# Minibinder mutations against ribosomal RNA large subunit methyltransferase H

The binder covered an exposed β-strand of bacterial ribosomal RNA large subunit methyltransferase H and the helices beside it. One helix was rich in lysine and arginine, while the other mixed charged, polar and nonpolar side chains. All structures and binding effects described here were computed, not measured.

Target sequence: MKIRLLSVGKDKGPTAELAKEYAKRIGRFAQLELLELKASDLAREGELLLGQVRGELWAVDPRGVELSSGELAQKLSRTAALTLCIGGDEGLSPRVREEARFSWSLSRLTLPHRLARAVVLEQLYRAFEILRGGPYHK

Starting binder, 94 residues: QNPFEFEYEDKNFSFSVELDPDDNVYYLYNEDVDALVVISKEQVEEAAGGEEASEEEIEEVLRRAAQEILEELARNEELVEERERERARRRHHQ

Predicted structure:
Amino acid sequence: MKIRLLSVGKDKGPTAELAKEYAKRIGRFAQLELLELKASDLAREGELLLGQVRGELWAVDPRGVELSSGELAQKLSRTAALTLCIGGDEGLSPRVREEARFSWSLSRLTLPHRLARAVVLEQLYRAFEILRGGPYHK
Amino acid sequence: QNPFEFEYEDKNFSFSVELDPDDNVYYLYNEDVDALVVISKEQVEEAAGGEEASEEEIEEVLRRAAQEILEELARNEELVEERERERARRRHHQ
């Protein structure tokens, strides 16, 4: 399985360290690419993001659908190539949202996009652990 | 492990390369283009010709993966900039 996570803006500090840790763990199950695209105006960000999509596109969007960890695992098990997009401070452009096959809400709460990035990676790792019957998910 | 050096459009790029022994994954990173690639050791070996692949064959697989990401990112930015210039020209001629 191949996973690409696209995000807008640089991440440094504790959230980047946390994301790196889960990225290493995900690497046991999938080839993972984390790409941080330059922050700019919303339309340009959308074009940059769409140009890097490979396979099925998911938008990470608070207006999307919430999933249980088991539901996420089932969706991953049916997908060979996945790109997830996280927007910058102004969210995702309408064009990115329209192109997405699925819109995933991590929470009804407002999350900073750098924390959302780490949460996505933790949830992907948890989903892979569910699929292999590992002890991480209790 | 020595970084992989690349020249692209007269600029030099360096990808750090790391094997994480706990998760058994290769970790390719470039801070300037903000790209991280994580690939399992098993996948790299398979791409290099199997478990008996030489160090050089493994390094070539990793080097190619890093180069492909660099080239993809650069090409995408060029295409977006071209579209922006074309839209600007059309607005000025209308």

Each mutant was made from the incumbent, the best binder so far, and compared with it.

1. With lysine in place of Asn76 and alanine in place of Arg87, predicted affinity fell sharply. Asn76 had hydrogen-bonded to the backbone of target Leu48, and Arg87 had formed a salt bridge with target Glu47. The mutant could not be placed reliably on the target, and either loss may have mattered.

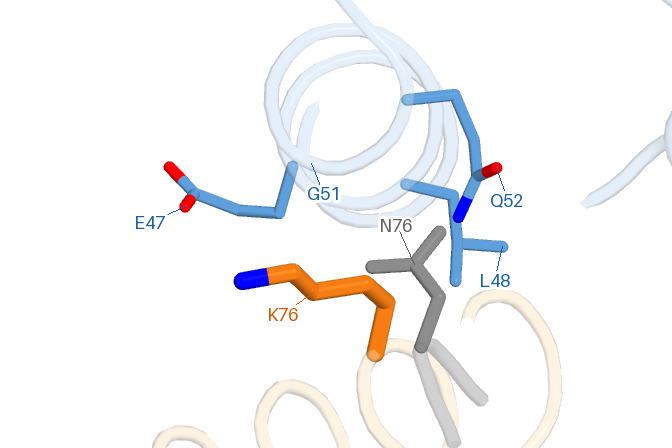
Lysine in place of Asn76 near target Leu48 and Gln52, with the old side chain gray, the new one orange and target residues blue. Dashes in these pictures mark polar contacts in a single prediction; the text follows the consensus of the predictions, so the two can differ.

2. Leucine in place of Ile39 and phenylalanine in place of Asn76 made a far poorer predicted binder. Ile39 had rested against target Gln31, and Asn76 against target Gly51 and Gln52. Phenylalanine is bulky and cannot supply asparagine's side-chain hydrogen bond, but no dependable complex emerged to support that explanation.

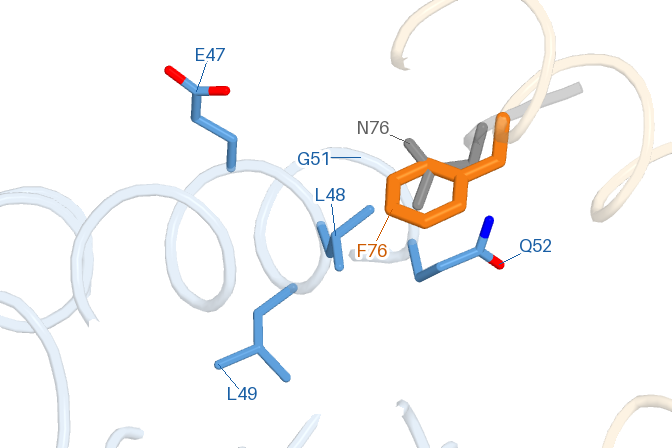
Phenylalanine in place of Asn76, near target Leu48, Gly51 and Gln52.

3. Lysine in place of both Glu72 and Glu77 lowered predicted affinity greatly. Glu72 had formed salt bridges with target Arg4 and Arg54; Lys72 lost these but kept a backbone hydrogen bond to target Gln52. Position 77 only grazed target Leu48 before and after, so charge reversal at 72 seemed the likelier cause.

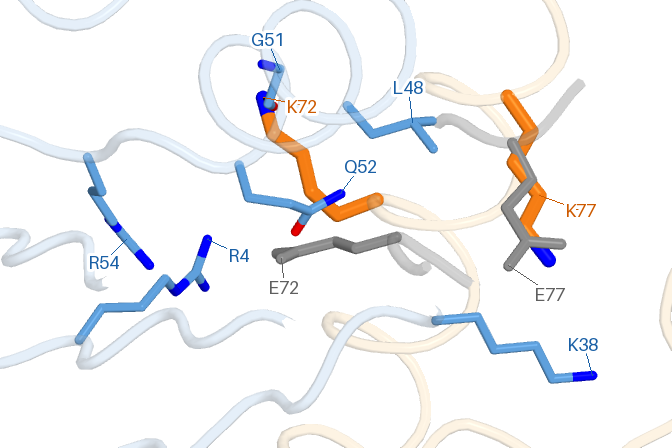
Lysines in place of Glu72 and Glu77, with target Arg4, Leu48 and Arg54.

4. The mutant with isoleucine in place of Leu36, lysine in place of Glu72, tyrosine in place of Glu81 and proline in place of Glu84 was a much poorer predicted binder. Its position on the target was uncertain. Leu36 had paired backbones with target Leu34, while the glutamates had engaged target Arg4, Arg54 and Arg44. Proline may also have disrupted the binder's second helix.

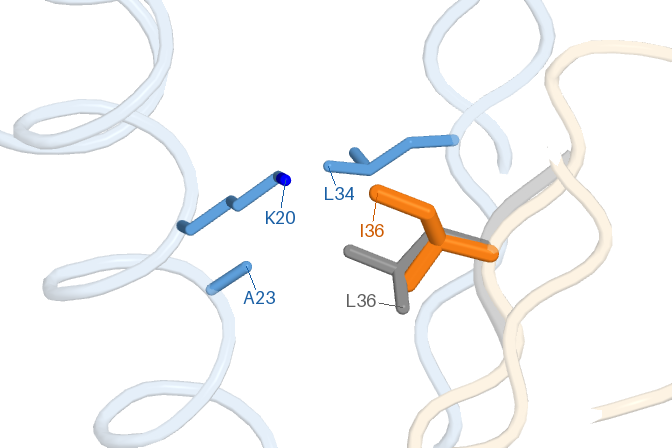
Isoleucine in place of Leu36, with target Lys20, Ala23 and Leu34.

5. With arginine in place of Ala35 and glutamine in place of Glu72, predicted affinity fell steeply, and no reliable binding mode appeared. Ala35 had lightly touched target Leu34 and Leu35, where arginine may have fitted poorly. Neutral glutamine could not reproduce the salt bridges of Glu72.

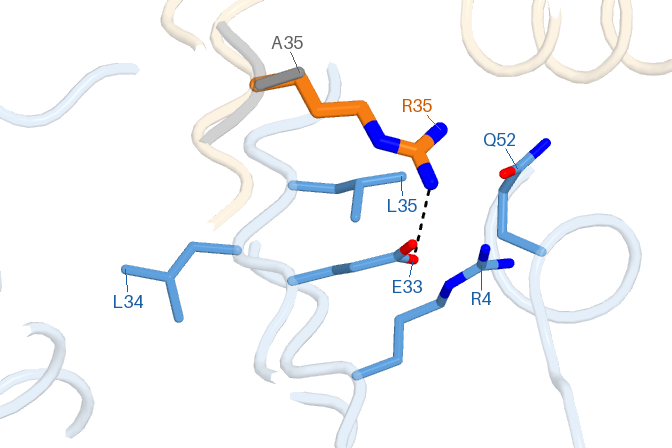
Arginine in place of Ala35, near target Leu34 and Leu35.

6. Serine in place of Asp34, isoleucine in place of Ala35, threonine in place of Glu72 and leucine in place of Glu77 gave a far poorer predicted binder. Ser34 kept the backbone bond to target Glu36 but lost the salt bridge to target Lys10, while Ile35 and Leu77 made only glancing contact. The short Thr72 gave up the bridges to target Arg4 and Arg54, a plausible source of the decline.

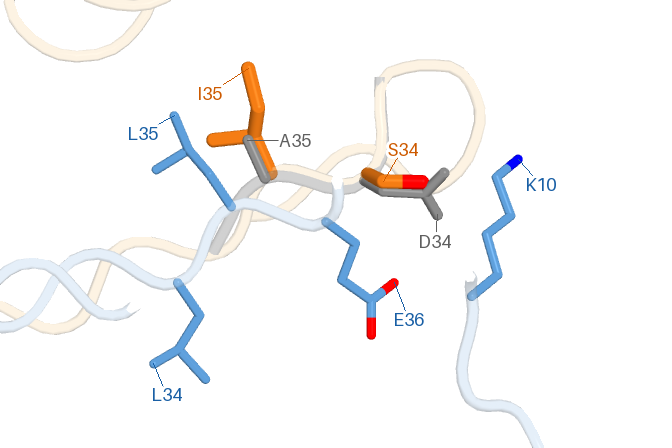
Serine in place of Asp34 and isoleucine in place of Ala35, with target Lys10, Leu34 and Glu36.

7. With arginine in place of Asp22 and leucine in place of Tyr27, predicted affinity rose, and this mutant became the incumbent. In the binder's third strand, Tyr27 had lain against target Lys20 and Lys24; Leu27 retained the latter contact. Arg22, in a loop, had no steady partner. Elsewhere, binder Gln43 gained a hydrogen bond to target Gln31, and binder Asp23 no longer sat near the like charge of target Glu21. The benefit may therefore have been indirect, and neither mutation could be credited alone.

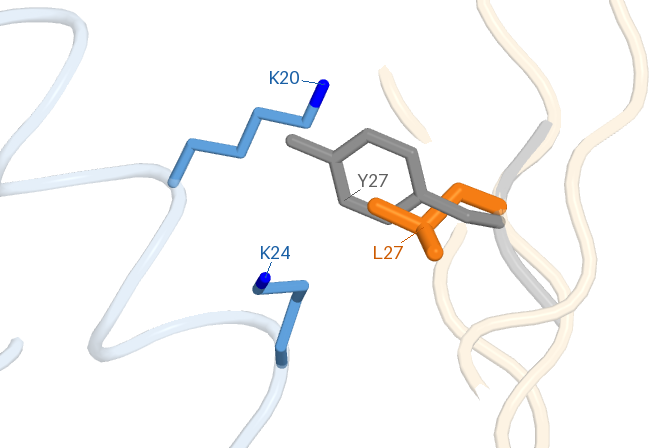
Leucine in place of Tyr27, with target Lys20 and Lys24.

8. Phenylalanine in place of Asp23 and aspartate in place of Glu81 left predicted affinity about level, so the incumbent stayed. Phe23 still lay along target Lys24, Arg25 and Arg28, without the salt bridge to Arg28. Asp81 preserved the bridge to target Arg44, and a new one between binder Glu18 and target Lys24 may have offset the loss.

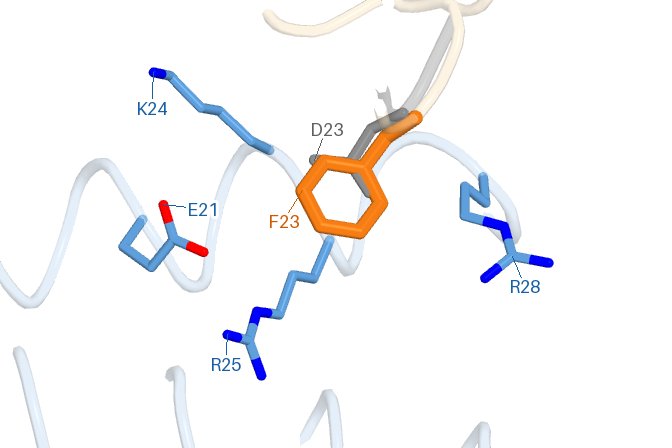
Phenylalanine in place of Asp23, near target Lys24, Arg25 and Arg28.

9. Leucine in place of Val25, alanine in place of Val38, arginine in place of Glu72 and tyrosine in place of Val80 produced a large fall in predicted affinity. Arg72 paired with target Glu33 but brought positive charge beside target Arg4 and lost the original bridges. Leu25 lost contact with target Gly27, and Ala38 with target Ala23, while Tyr80 kept valine's neighbours. Repulsion and looser packing may both have contributed.

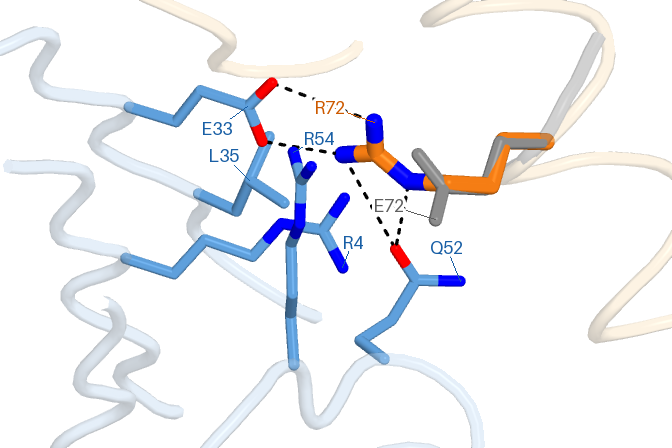
Arginine in place of Glu72, with target Arg4, Glu33 and Arg54.

10. With aspartate in place of Glu18 and arginine in place of Asp23, predicted affinity hardly moved, and neither was kept. Position 18 lost only a faint contact with target Lys20. Position 23 switched its salt bridge from target Arg28 to target Glu21, apparently an even trade despite the nearby positive charge of target Arg25.

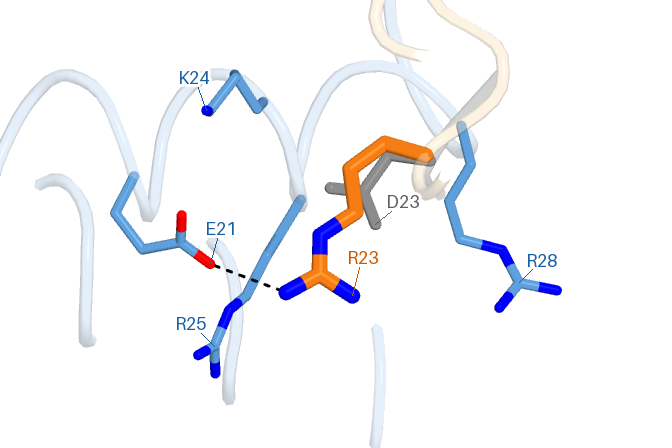
Arginine in place of Asp23, with target Glu21, Arg25 and Arg28.

11. Methionine in place of Val25, leucine in place of Glu72, lysine in place of Glu77 and asparagine in place of Glu84 made a much poorer predicted binder, with no trustworthy placement. In the incumbent, Val25 touched target Lys24 and Gly27, Glu77 and Glu84 paired with target Arg44, and Glu72 held target Arg4 and Arg54. Removing so much negative charge probably spoiled the match to these arginines.

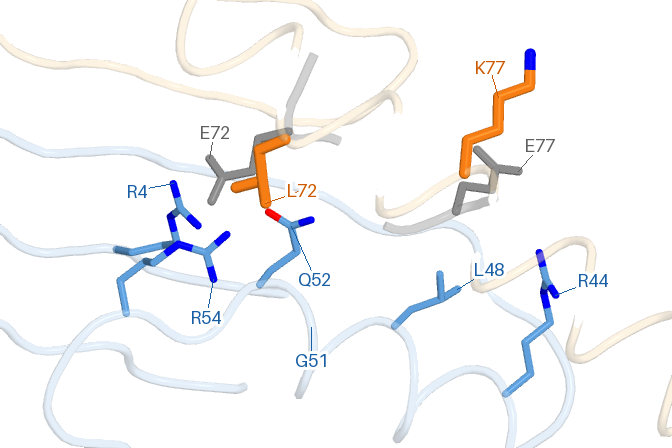
Leucine in place of Glu72 and lysine in place of Glu77, laid onto the incumbent's pose beside target Arg4, Arg44 and Arg54.

12. With glutamate in place of Asp23, asparagine in place of Val25, tyrosine in place of Glu31 and tryptophan in place of Ile69, predicted affinity fell. Asn25 gained a hydrogen bond to the backbone of target Lys24, Tyr31 had no steady contact, and position 69 shifted from target Leu35 to Glu33. Binder positions 20, 23 and 43 lost their polar links to target Lys24, Arg28 and Gln31, respectively, which may have outweighed the new bond.

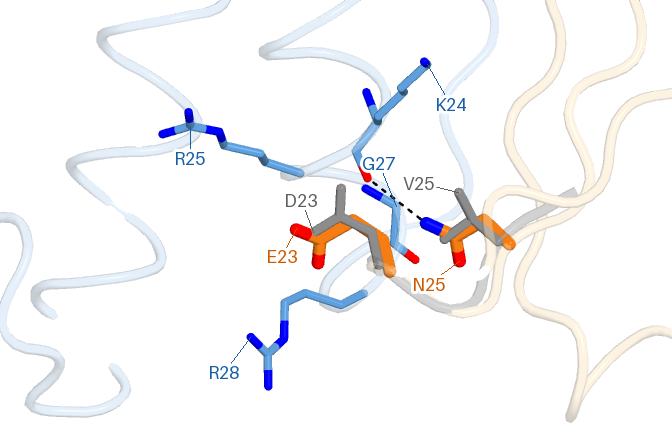
Glutamate in place of Asp23 and asparagine in place of Val25, near target Lys24, Gly27 and Arg28.

13. Glutamate in place of Asp23 and tyrosine in place of Glu81 gave a comparable predicted binder, which was not adopted. Here Glu23 kept the salt bridge to target Arg28. Tyr81 lost the one to target Arg44, suggesting that this bridge was dispensable.

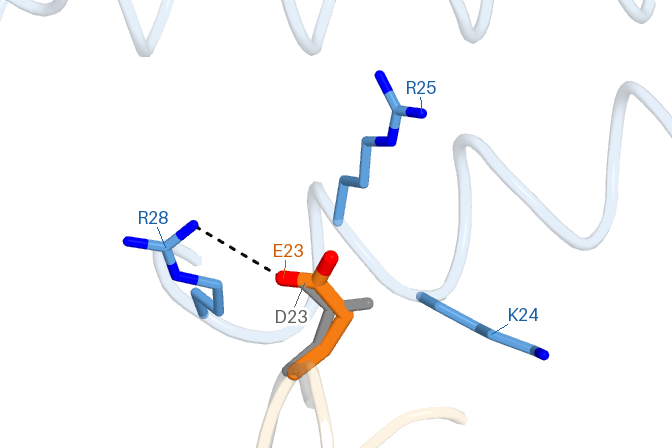
Glutamate in place of Asp23, with target Lys24, Arg25 and Arg28.

14. Alanine in place of Ile69 and serine in place of Glu81 made a poorer predicted binder. Ala69 touched target Glu33 instead of Leu35, Ser81 left target Arg44, and binder Asn76 lost its hold on target Leu48, Gly51 and Gln52. Since mutant 13 had tolerated losing Glu81, the smaller side chain at 69 was the likelier cause, perhaps by unseating the helix.

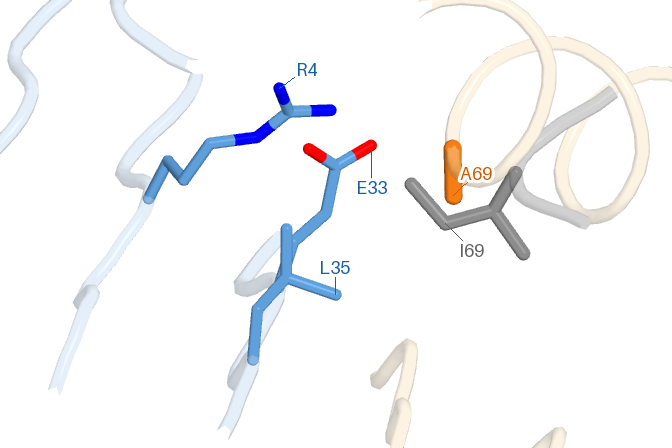
Alanine in place of Ile69, with target Arg4, Glu33 and Leu35.

15. With glutamate in place of Asp23 and alanine in place of Leu70, predicted affinity was essentially unchanged, and the incumbent remained. Glu23 again paired with target Arg28, and neither residue at 70 steadily contacted the target. Binder Glu72 lost its backbone hydrogen bond to target Gln52 at little apparent cost.

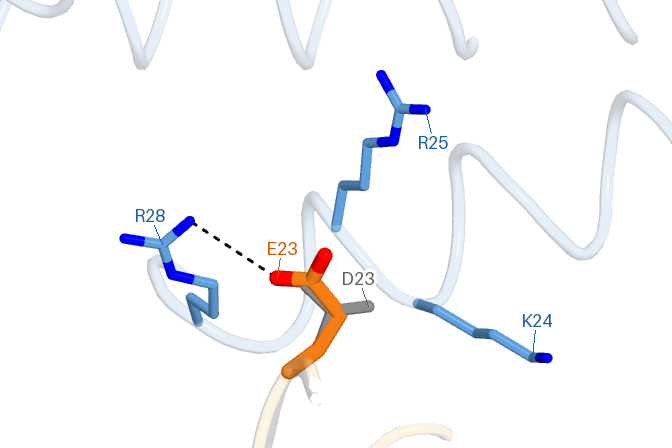
Glutamate in place of Asp23, beside target Lys24, Arg25 and Arg28.

16. Glutamate in place of Tyr29, serine in place of Asp34, isoleucine in place of Leu73 and leucine in place of Glu77 made a better predicted binder, which became the incumbent. Whereas Tyr29 had lacked a steady partner, Glu29 formed a salt bridge with target Lys20. Ser34 replaced the bridge to target Lys10 with a hydrogen bond and removed a negative charge beside target Glu36. Ile73 stayed against target Leu35 but left target Gln52, to which binder Glu72 and Asn76 made new hydrogen bonds. Together these changes apparently outweighed the lost bridge between position 77 and target Arg44.

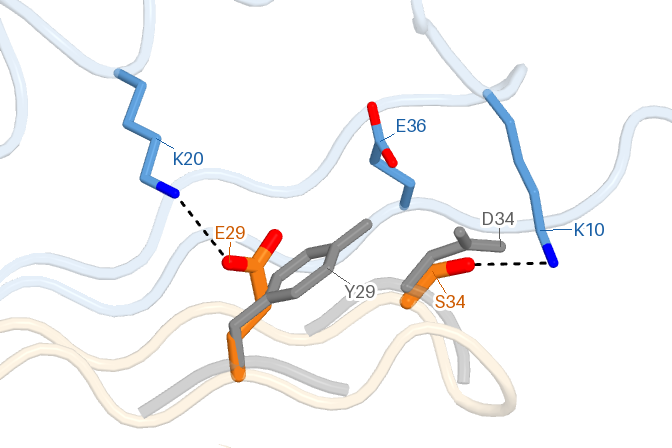
Serine in place of Asp34 and glutamate in place of Tyr29, with target Lys10, Lys20 and Glu36.

17. With proline in place of Ser34, glutamate in place of Ala35, methionine in place of Gln43 and serine in place of Arg87, predicted affinity fell sharply. Ser34, Gln43 and Arg87 had bonded to target Glu36, Gln31 and Glu47, respectively, and Ala35 had brushed target Leu34 and Leu35. Proline lacks a backbone NH and may have broken the strand pairing, though the complex was too uncertain to tell.

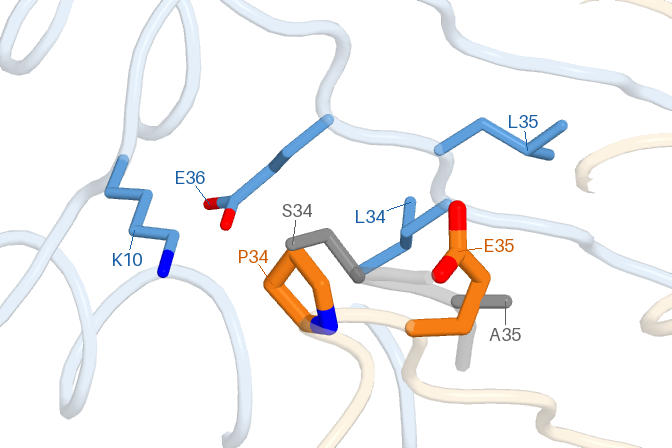
Proline in place of Ser34 and glutamate in place of Ala35, near target Lys10, Leu35 and Glu36.

The best design was mutant 16, a better predicted binder than the start. It carried Arg22 and Leu27 from mutant 7, plus Glu29, Ser34, Ile73 and Leu77.

Final sequence: QNPFEFEYEDKNFSFSVELDPRDNVYLLENEDVSALVVISKEQVEEAAGGEEASEEEIEEVLRRAAQEILEEIARNLELVEERERERARRRHHQ

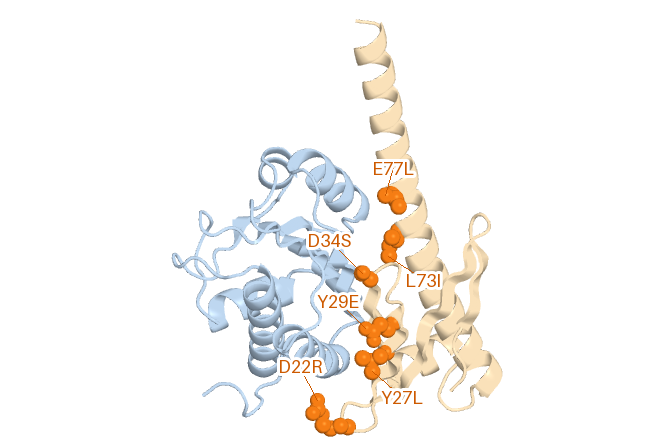
The final complex, with the target pale blue, the binder pale orange and side chains that differ from the start as orange spheres.

The predictions favored a binder strand whose Ser34, Leu36 and Val38 paired backbones with target Glu36, Leu34 and Leu32, with Val38 also reaching target Ala23. Against the target's basic helix, they favored acidic Asp20 and Glu29 alongside aliphatic Val25 and Leu27. The binder's second helix fared best with glutamate at 72 for target Arg4 and Arg54, asparagine at 76 for target Leu48 and Gln52, and branched nonpolar residues at 69 and 73 over target Leu35. Farther along, binder Glu84 complemented target Arg44, and binder Arg83 and Arg87 complemented target Glu47. Binder positions 23 and 81 tolerated varied side chains.

The predictions disfavored every mutant that replaced binder Glu72 or Asn76, enlarged Ala35, altered Val25 or Ile69, or put proline into the pairing strand or second helix. Those mutations always came with others, so their individual effects remained inferences, with the most consistent evidence for keeping the negative charge at 72.